User: The target's only tryptophan lies in the binding site. What protein is this, and what are the starting sequences?

Target: MIEQTFRALSDRTRLRILHFLRGGELCVGDLVQLLAVPQPAASRHLATLRKTGLVTVRRDGLWCFYSLAIPPSPFHRRLRDSLHAGLDADPELKEDSRRAAGRRGAGGCCPGQSRRASGAAQARATVPGERRRE

Starting minibinder: MIDDITFTFEDSDGDTDNARLYRTSEGVALEIEGIPIPYREDDDGNLSSLYDPDSSDKARLTDNSIEFTDANGDTASFRFRDGEVIYTER

Backbone model:
């Protein structure tokens, strides 16, 4: 539902999560640290984003890794592009970008996290020859 | 003593979230909407996240509560009394 999508985007913490994930997947532990909020609060925001389909989670043993979802429609693709332009224009998110890059450069706090930091690297994290699935 | 409790609480958007707090071989895990965060418990009830054991964030389990404190000193807690759960953010 479009209303649920805009409600999820209407929160500074959830926008910060989406911004952090632009550089590639992050595990729950890294997101909690980057957000600098108590863990239950971070977990609630992640659940809201997951319920709307804006993020996805993969599990590897004990560890959960969040990524931006592949847009499921032209509407979602255009919304993502507009959102990203807005995030790029926000000077307060520059420090968030630096902090996320620093944690990725140090390898993150979870084993098995992908070290490729771009959205293009997300396609390479899938099995070769599987071009997509949603 | 908290052993395994499934509960709900109201989030900041007024939505109800499902949660479970249960014992593991390392200590406890707090699961919110199906995503668990596992913790190792020391002898004093202090919890360290298995995701980030060296974090300056703090978590502490008592007989009737679990409280999380971030690096800024802001807290979130669940308190369990008489079959009720009270969730508080400060």
């Amino acid at each position: 539902m479009i209303e649920q999508t805009f409600r999820a985007l209407s929160d500074r913490t959830r926008l910060r999560i989406l911004h952090f994930l632009r550089g590639g997947e992050l595990c729950v532990g890294d997101l909690v640290q980057l957000l600098a909020v108590p863990q239950p609060a971070a977990s609630r925001h992640l659940a809201t984003l997951r319920k709307t389909g804006l993020v996805t989670v993969r599990r590897d043993g004990l560890w959960c890794f969040y990524s931006l979802a592949i847009p499921p429609s032209p509407f979602h693709r255009r919304l993502r592009d507009s959102l990203h332009a807005g995030l790029d224009a926000d000077p307060e998110l520059k420090e968030d970008s630096r902090r996320a890059a620093g944690r990725r450069g140090a390898g993150g706090c979870c084993p098995g996290q992908s070290r490729r930091a771009s959205g293009a690297a997300q396609a390479r994290a899938t099995v070769p020859g599987e071009r997509r699935r949603e | 003593m908290i052993d395994d409790i499934t509960f709900t609480f109201e989030d900041s958007d007024g939505d109800t979230d499902n949660a479970r707090l249960y014992r593991t071989s390392e200590g406890v895990a707090l699961e919110i909407e199906g995503i668990p965060i596992p913790y190792r418990e020391d002898d004093d009830g202090n919890l360290s996240s298995l995701y980030d054991p060296d974090s300056s964030d703090k978590a502490r389990l008592t007989d009737n509560s679990i409280e999380f404190t971030d690096a800024n000193g802001d807290t979130a807690s669940f308190r369990f009394r008489d079959g009720e759960v009270i969730y508080t953010e400060r």

Reply: It is a bacterial winged helix-turn-helix transcriptional regulator. That tryptophan, W63, sits on a strand, and the site extends across a helix carrying P40, R44 and K51. All structures and binding effects here are computed, not measured.

User: What happens with E33→P and F68→Y in the binder?

Reply: The pair is predicted to impair binding severely. In a binder loop, E33 forms a salt bridge with target K51 and a backbone hydrogen bond with R50, while F68, on a strand, rests against target P40. The candidate has no reliable pose. Proline removes a charge and constrains the backbone, but the substitutions cannot be separated here.

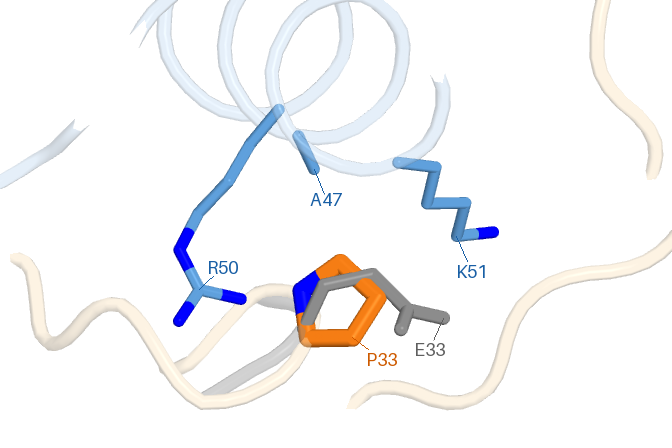
E33→P near target A47, R50 and K51, with the old side chain gray, the new one orange and target residues blue. Throughout, dashed lines are the polar contacts of just the one model drawn; some don't hold up in repeat predictions, and the text doesn't count them.

User: And L30→R?

Reply: Predicted affinity decreases sharply. L30, on a binder strand, only grazes target Q39 and P40, yet with arginine no dependable complex emerges. A long, charged side chain may be hard to accommodate there.

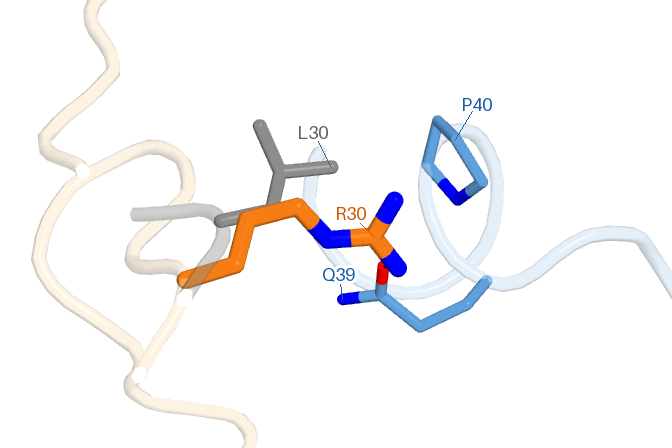
L30→R beside target Q39 and P40.

User: How about D13→E with E33→H?

Reply: Together they are predicted to be neutral. Loop residue 13 keeps its salt bridge to target R14 and adds one to R44, but approaches a like charge. H33 retains the packing and backbone hydrogen bond while losing the K51 salt bridge. These effects may cancel, and the starting sequence remains the working design.

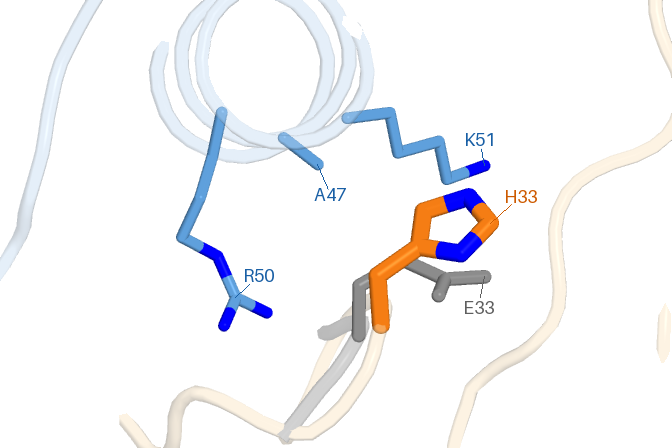
E33→H with target A47, R50 and K51.

User: What do D52→Q and S56→K do?

Reply: They come out ahead in the prediction, and both enter the working design. In a binder loop, Q52 gives up aspartate's salt bridge to target R103, keeps touching Q33 and C109, and adds G29. Neither serine nor lysine at 56 holds a lasting contact. A longer, neutral amide may fit better at 52, though neither substitution is tested alone.

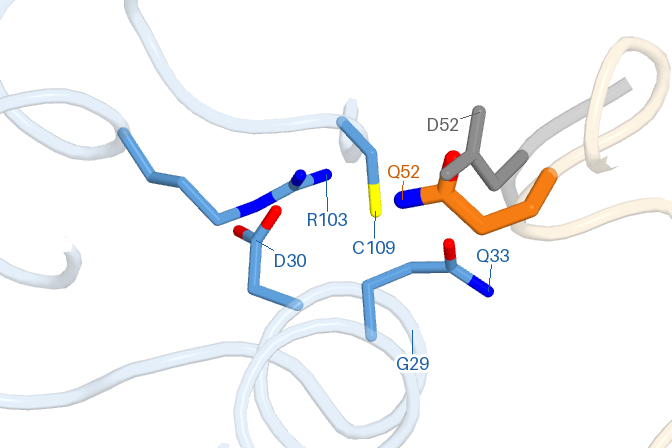
D52→Q among target G29, D30, Q33, R103 and C109.

User: What about D17→F?

Reply: This is a predicted gain, so F17 is carried forward too. The strand position trades a salt bridge with target K51 for packing against R44 and A47, and binder D13 loses its bridge to R14. Covering alanine and arginine's hydrocarbon stem with a ring plausibly outweighs those ion pairs.

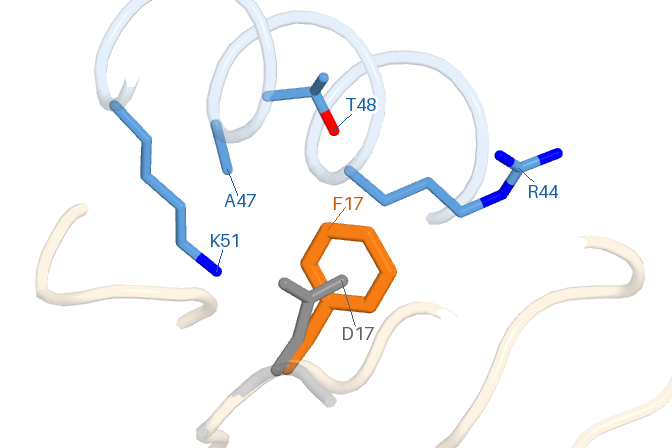
D17→F facing target R44, A47, T48 and K51.

User: Suppose L30→M and F78→N are added.

Reply: The candidate comes out far behind in the prediction. Both strand residues lie against target P40 in the working design, and neither replacement keeps a steady contact. Binder I37 also leaves target V28. Uncovering the proline's nonpolar ring is a likely cost, though each substitution's share is unknown.

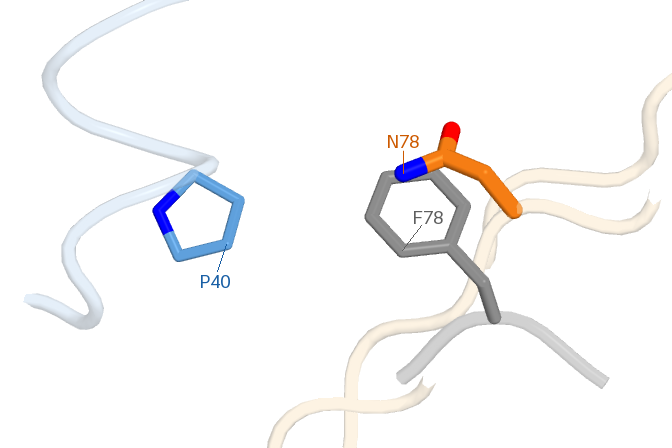
F78→N near target P40.

User: How does Y87→R fare?

Reply: It is predicted to be deleterious. From its binder strand, tyrosine contacts target P40 and R44. Arginine holds neither, and binder E89 loses its salt bridge to R44. A positive side chain probably makes a poor neighbor for that target arginine.

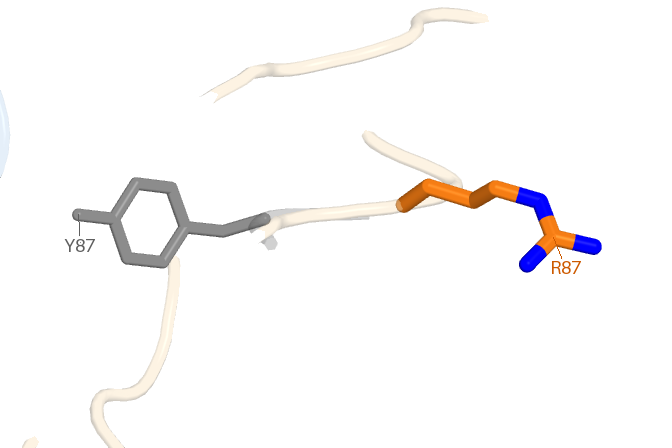
Y87→R, with the old binder overlaid on the new pose and no target residue near enough to draw.

User: And A76→Y with F78→H?

Reply: A large loss is predicted. On their shared strand, A76 fits against target P38 and P40, which tyrosine merely brushes, and H78 loses phenylalanine's hold on P40. The binder's hydrogen bonds to target Q33 also disappear. Bulk at 76, polarity at 78, or both may displace the binder.

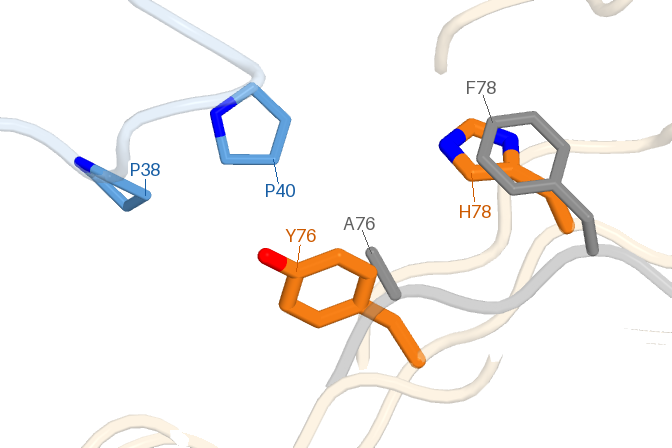
A76→Y and F78→H by target P38 and P40, with the old binder overlaid on the new pose.

User: What comes of F68→W and T75→G?

Reply: Predicted affinity decreases. Tryptophan touches target Q39 and P40 just as phenylalanine does, and strand position 75 only skims P38 either way. However, binder D70 loses target A36 and V37. The larger ring might shift its neighbors, or glycine might loosen the strand.

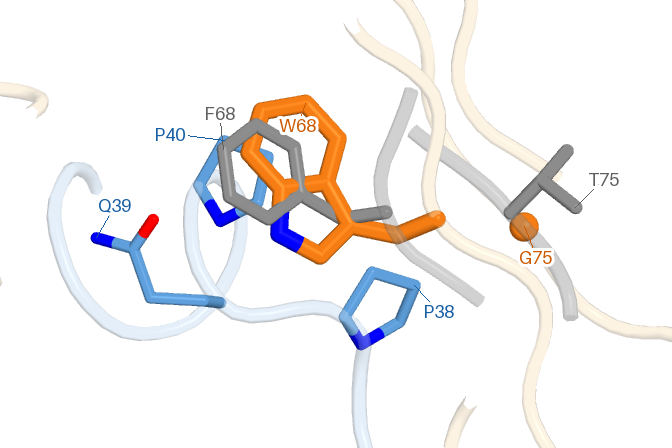
F68→W and T75→G near target P38, Q39 and P40.

User: How about Y51→R with A76→M?

Reply: They are predicted to impair binding greatly. Binder Y51 reaches from a loop to target C27, V28, G29, W63 and C110, and hydrogen-bonds to the C64 backbone. Of these, arginine keeps only W63, adding L62 but approaching positively charged R59. M76 exchanges P38 for A41. Losing tyrosine's broad packing is a plausible cause, though methionine may contribute.

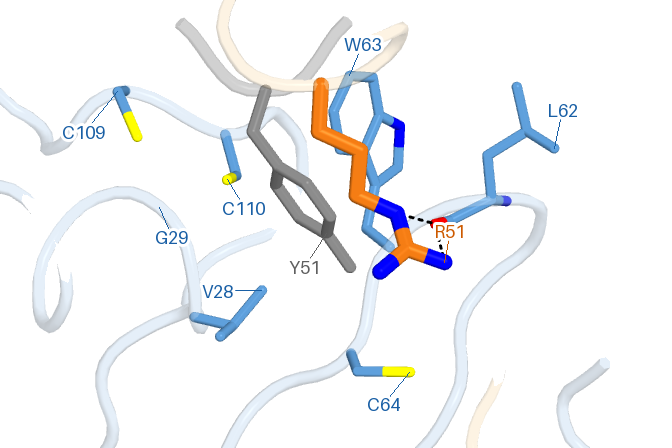
Y51→R among target V28, G29, L62, W63 and C64.

User: What about I37→W and F68→Y?

Reply: This candidate comes out behind in the prediction. On its strand, W37 keeps isoleucine's contacts with target V28 and Q39, adds V32 and hydrogen-bonds to S43. Y68 preserves phenylalanine's contacts. But binder Y51 loses target C27, G29 and its bond to C64, suggesting that added bulk disturbs the fit nearby.

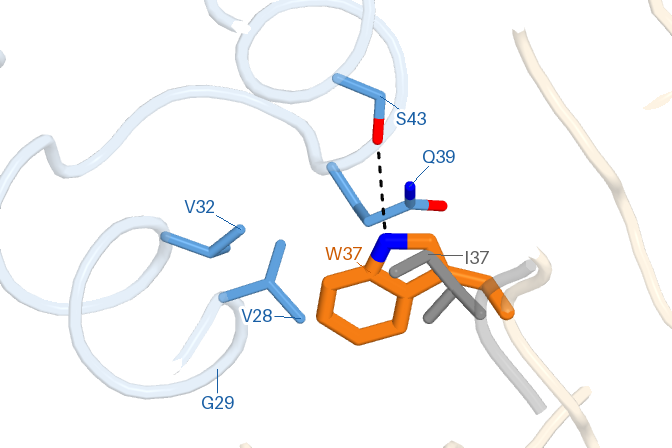
I37→W with target V28, G29, V32, Q39 and S43.

User: And P36→V with N72→E?

Reply: The pair is predicted to be deleterious. Binder strand residue 36 loses a faint touch on target R59, while loop residue 72 stays marginally near A36. The contacts do not explain this result.

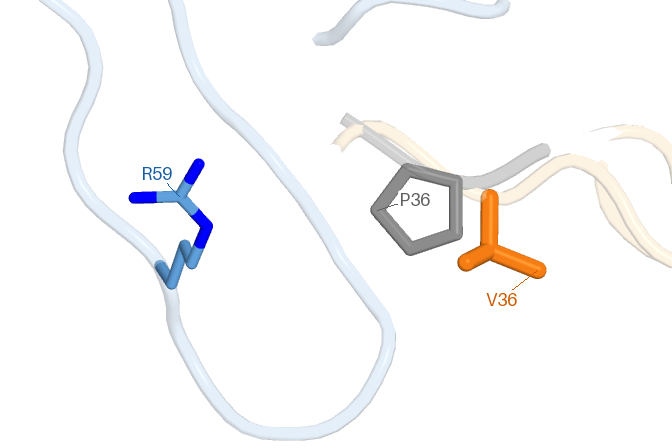
P36→V near target R59.

User: What do G34→V and N72→P do?

Reply: Predicted affinity decreases steeply. In its loop, V34 keeps glycine's backbone hydrogen bond to target R59 and adds packing on R50, while P72 loses the slight contact with A36. Binder I35 moves off target V57 and C64, and I37 off V28. Both substitutions restrict backbone shape, which could explain the shift.

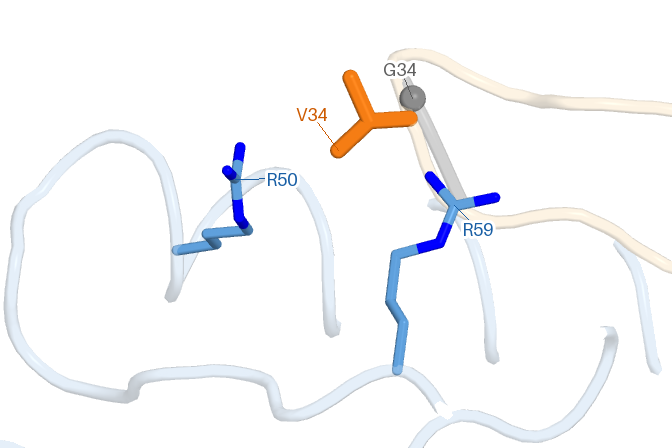
G34→V by target R50 and R59, with the old binder overlaid on the new pose.

User: How about I32→P?

Reply: That is a predicted loss. Isoleucine spans target P40 and S43, whereas proline reaches only S43. Lacking a backbone NH, proline may also weaken the binder strand it occupies.

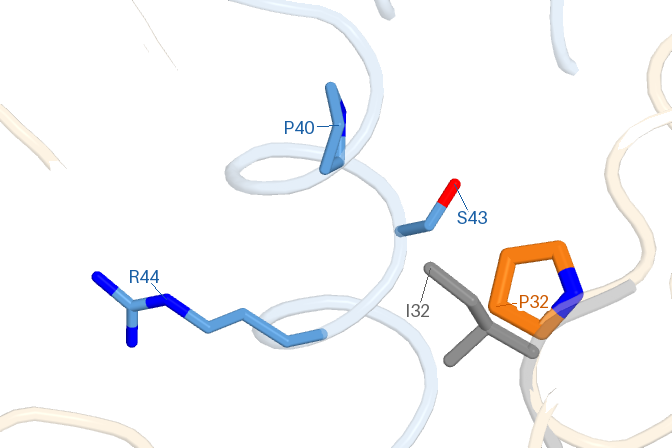
I32→P beside target P40, S43 and R44.

User: What does F68→Y do alone?

Reply: It is predicted to be neutral, and the working design keeps F68. Either ring lies against target Q39 and P40, and a few contacts lost elsewhere have little apparent cost. This points toward E33→P and I37→W as the causes of the earlier paired losses.

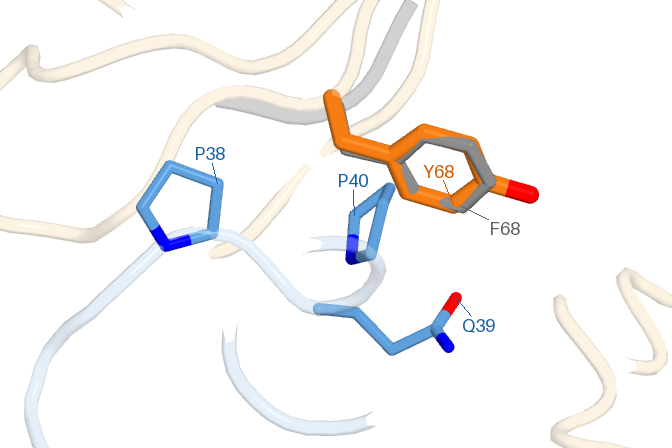
F68→Y with target P38, Q39 and P40.

User: And I35→T?

Reply: It is predicted to impair binding. From a binder strand, isoleucine packs against target V57 and C64. Threonine keeps C64 and gains hydrogen bonds to R50 and Y66, but loses V57. The new polar contacts apparently cannot replace the hydrophobic fit.

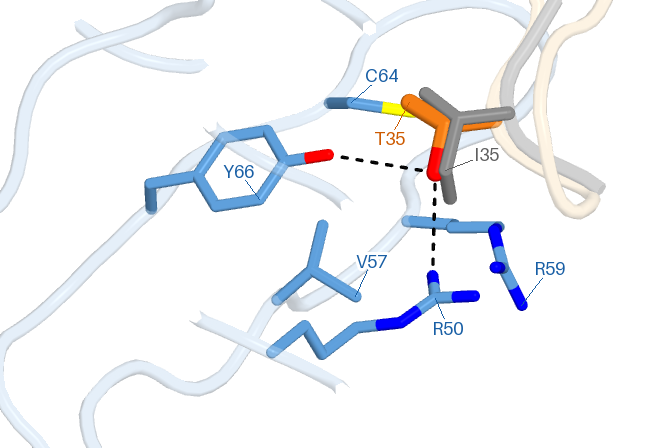
I35→T among target R50, V57, R59, C64 and Y66.

User: What about L30→M with F78→H?

Reply: They are predicted to be strongly deleterious. M30 keeps leucine's contact with target P40, but H78 loses phenylalanine's, and binder I35 and I37 slip off target V57 and V28. Every candidate replacing F78 shows a large predicted loss, which implicates that ring, although each carries another substitution.

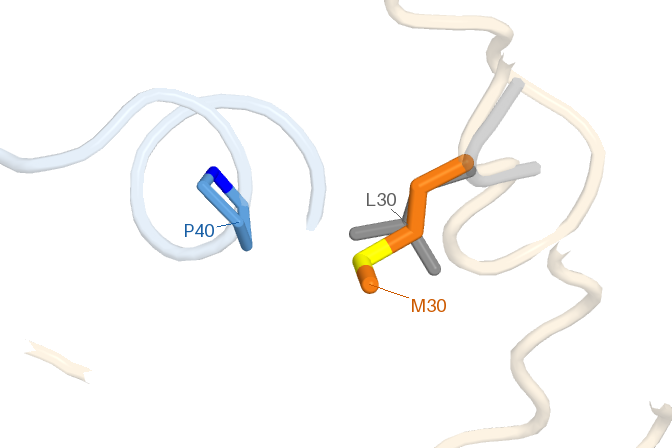
L30→M next to target P40.

User: Which design is best overall?

Reply: The working design with D17→F, D52→Q and S56→K comes out far ahead of the start in the prediction, with a confidently modelled interface.

Final sequence: MIDDITFTFEDSDGDTFNARLYRTSEGVALEIEGIPIPYREDDDGNLSSLYQPDSKDKARLTDNSIEFTDANGDTASFRFRDGEVIYTER

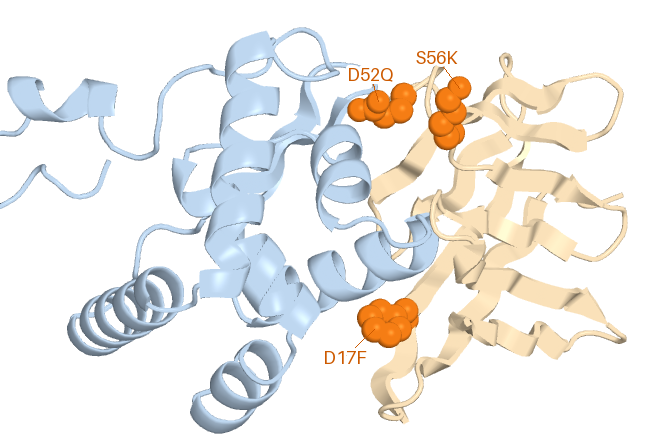
The final complex, with the target pale blue, the binder pale orange and side chains that differ from the start as orange spheres.

User: So what does this target want from a binder?

Reply: The predictions favor nonpolar cover around target P40, supplied by binder L30, I32, F78, Y87, a small A76, and phenylalanine or tyrosine at 68. They favor an aromatic ring at 17 against target R44 and A47, and aliphatic side chains at 35 and 37 against V57 and V28. Near target W63, they favor binder Y51, with Q52 and K56 supported only as a pair.

They disfavor arginine at binder positions 30 and 87, proline at 32 and a polar threonine at 35. With less certainty, because those substitutions come in pairs, they also disfavor arginine at 51, extra bulk at 37 or 76, polarity at 78, and constraining the loop at 33 and 34.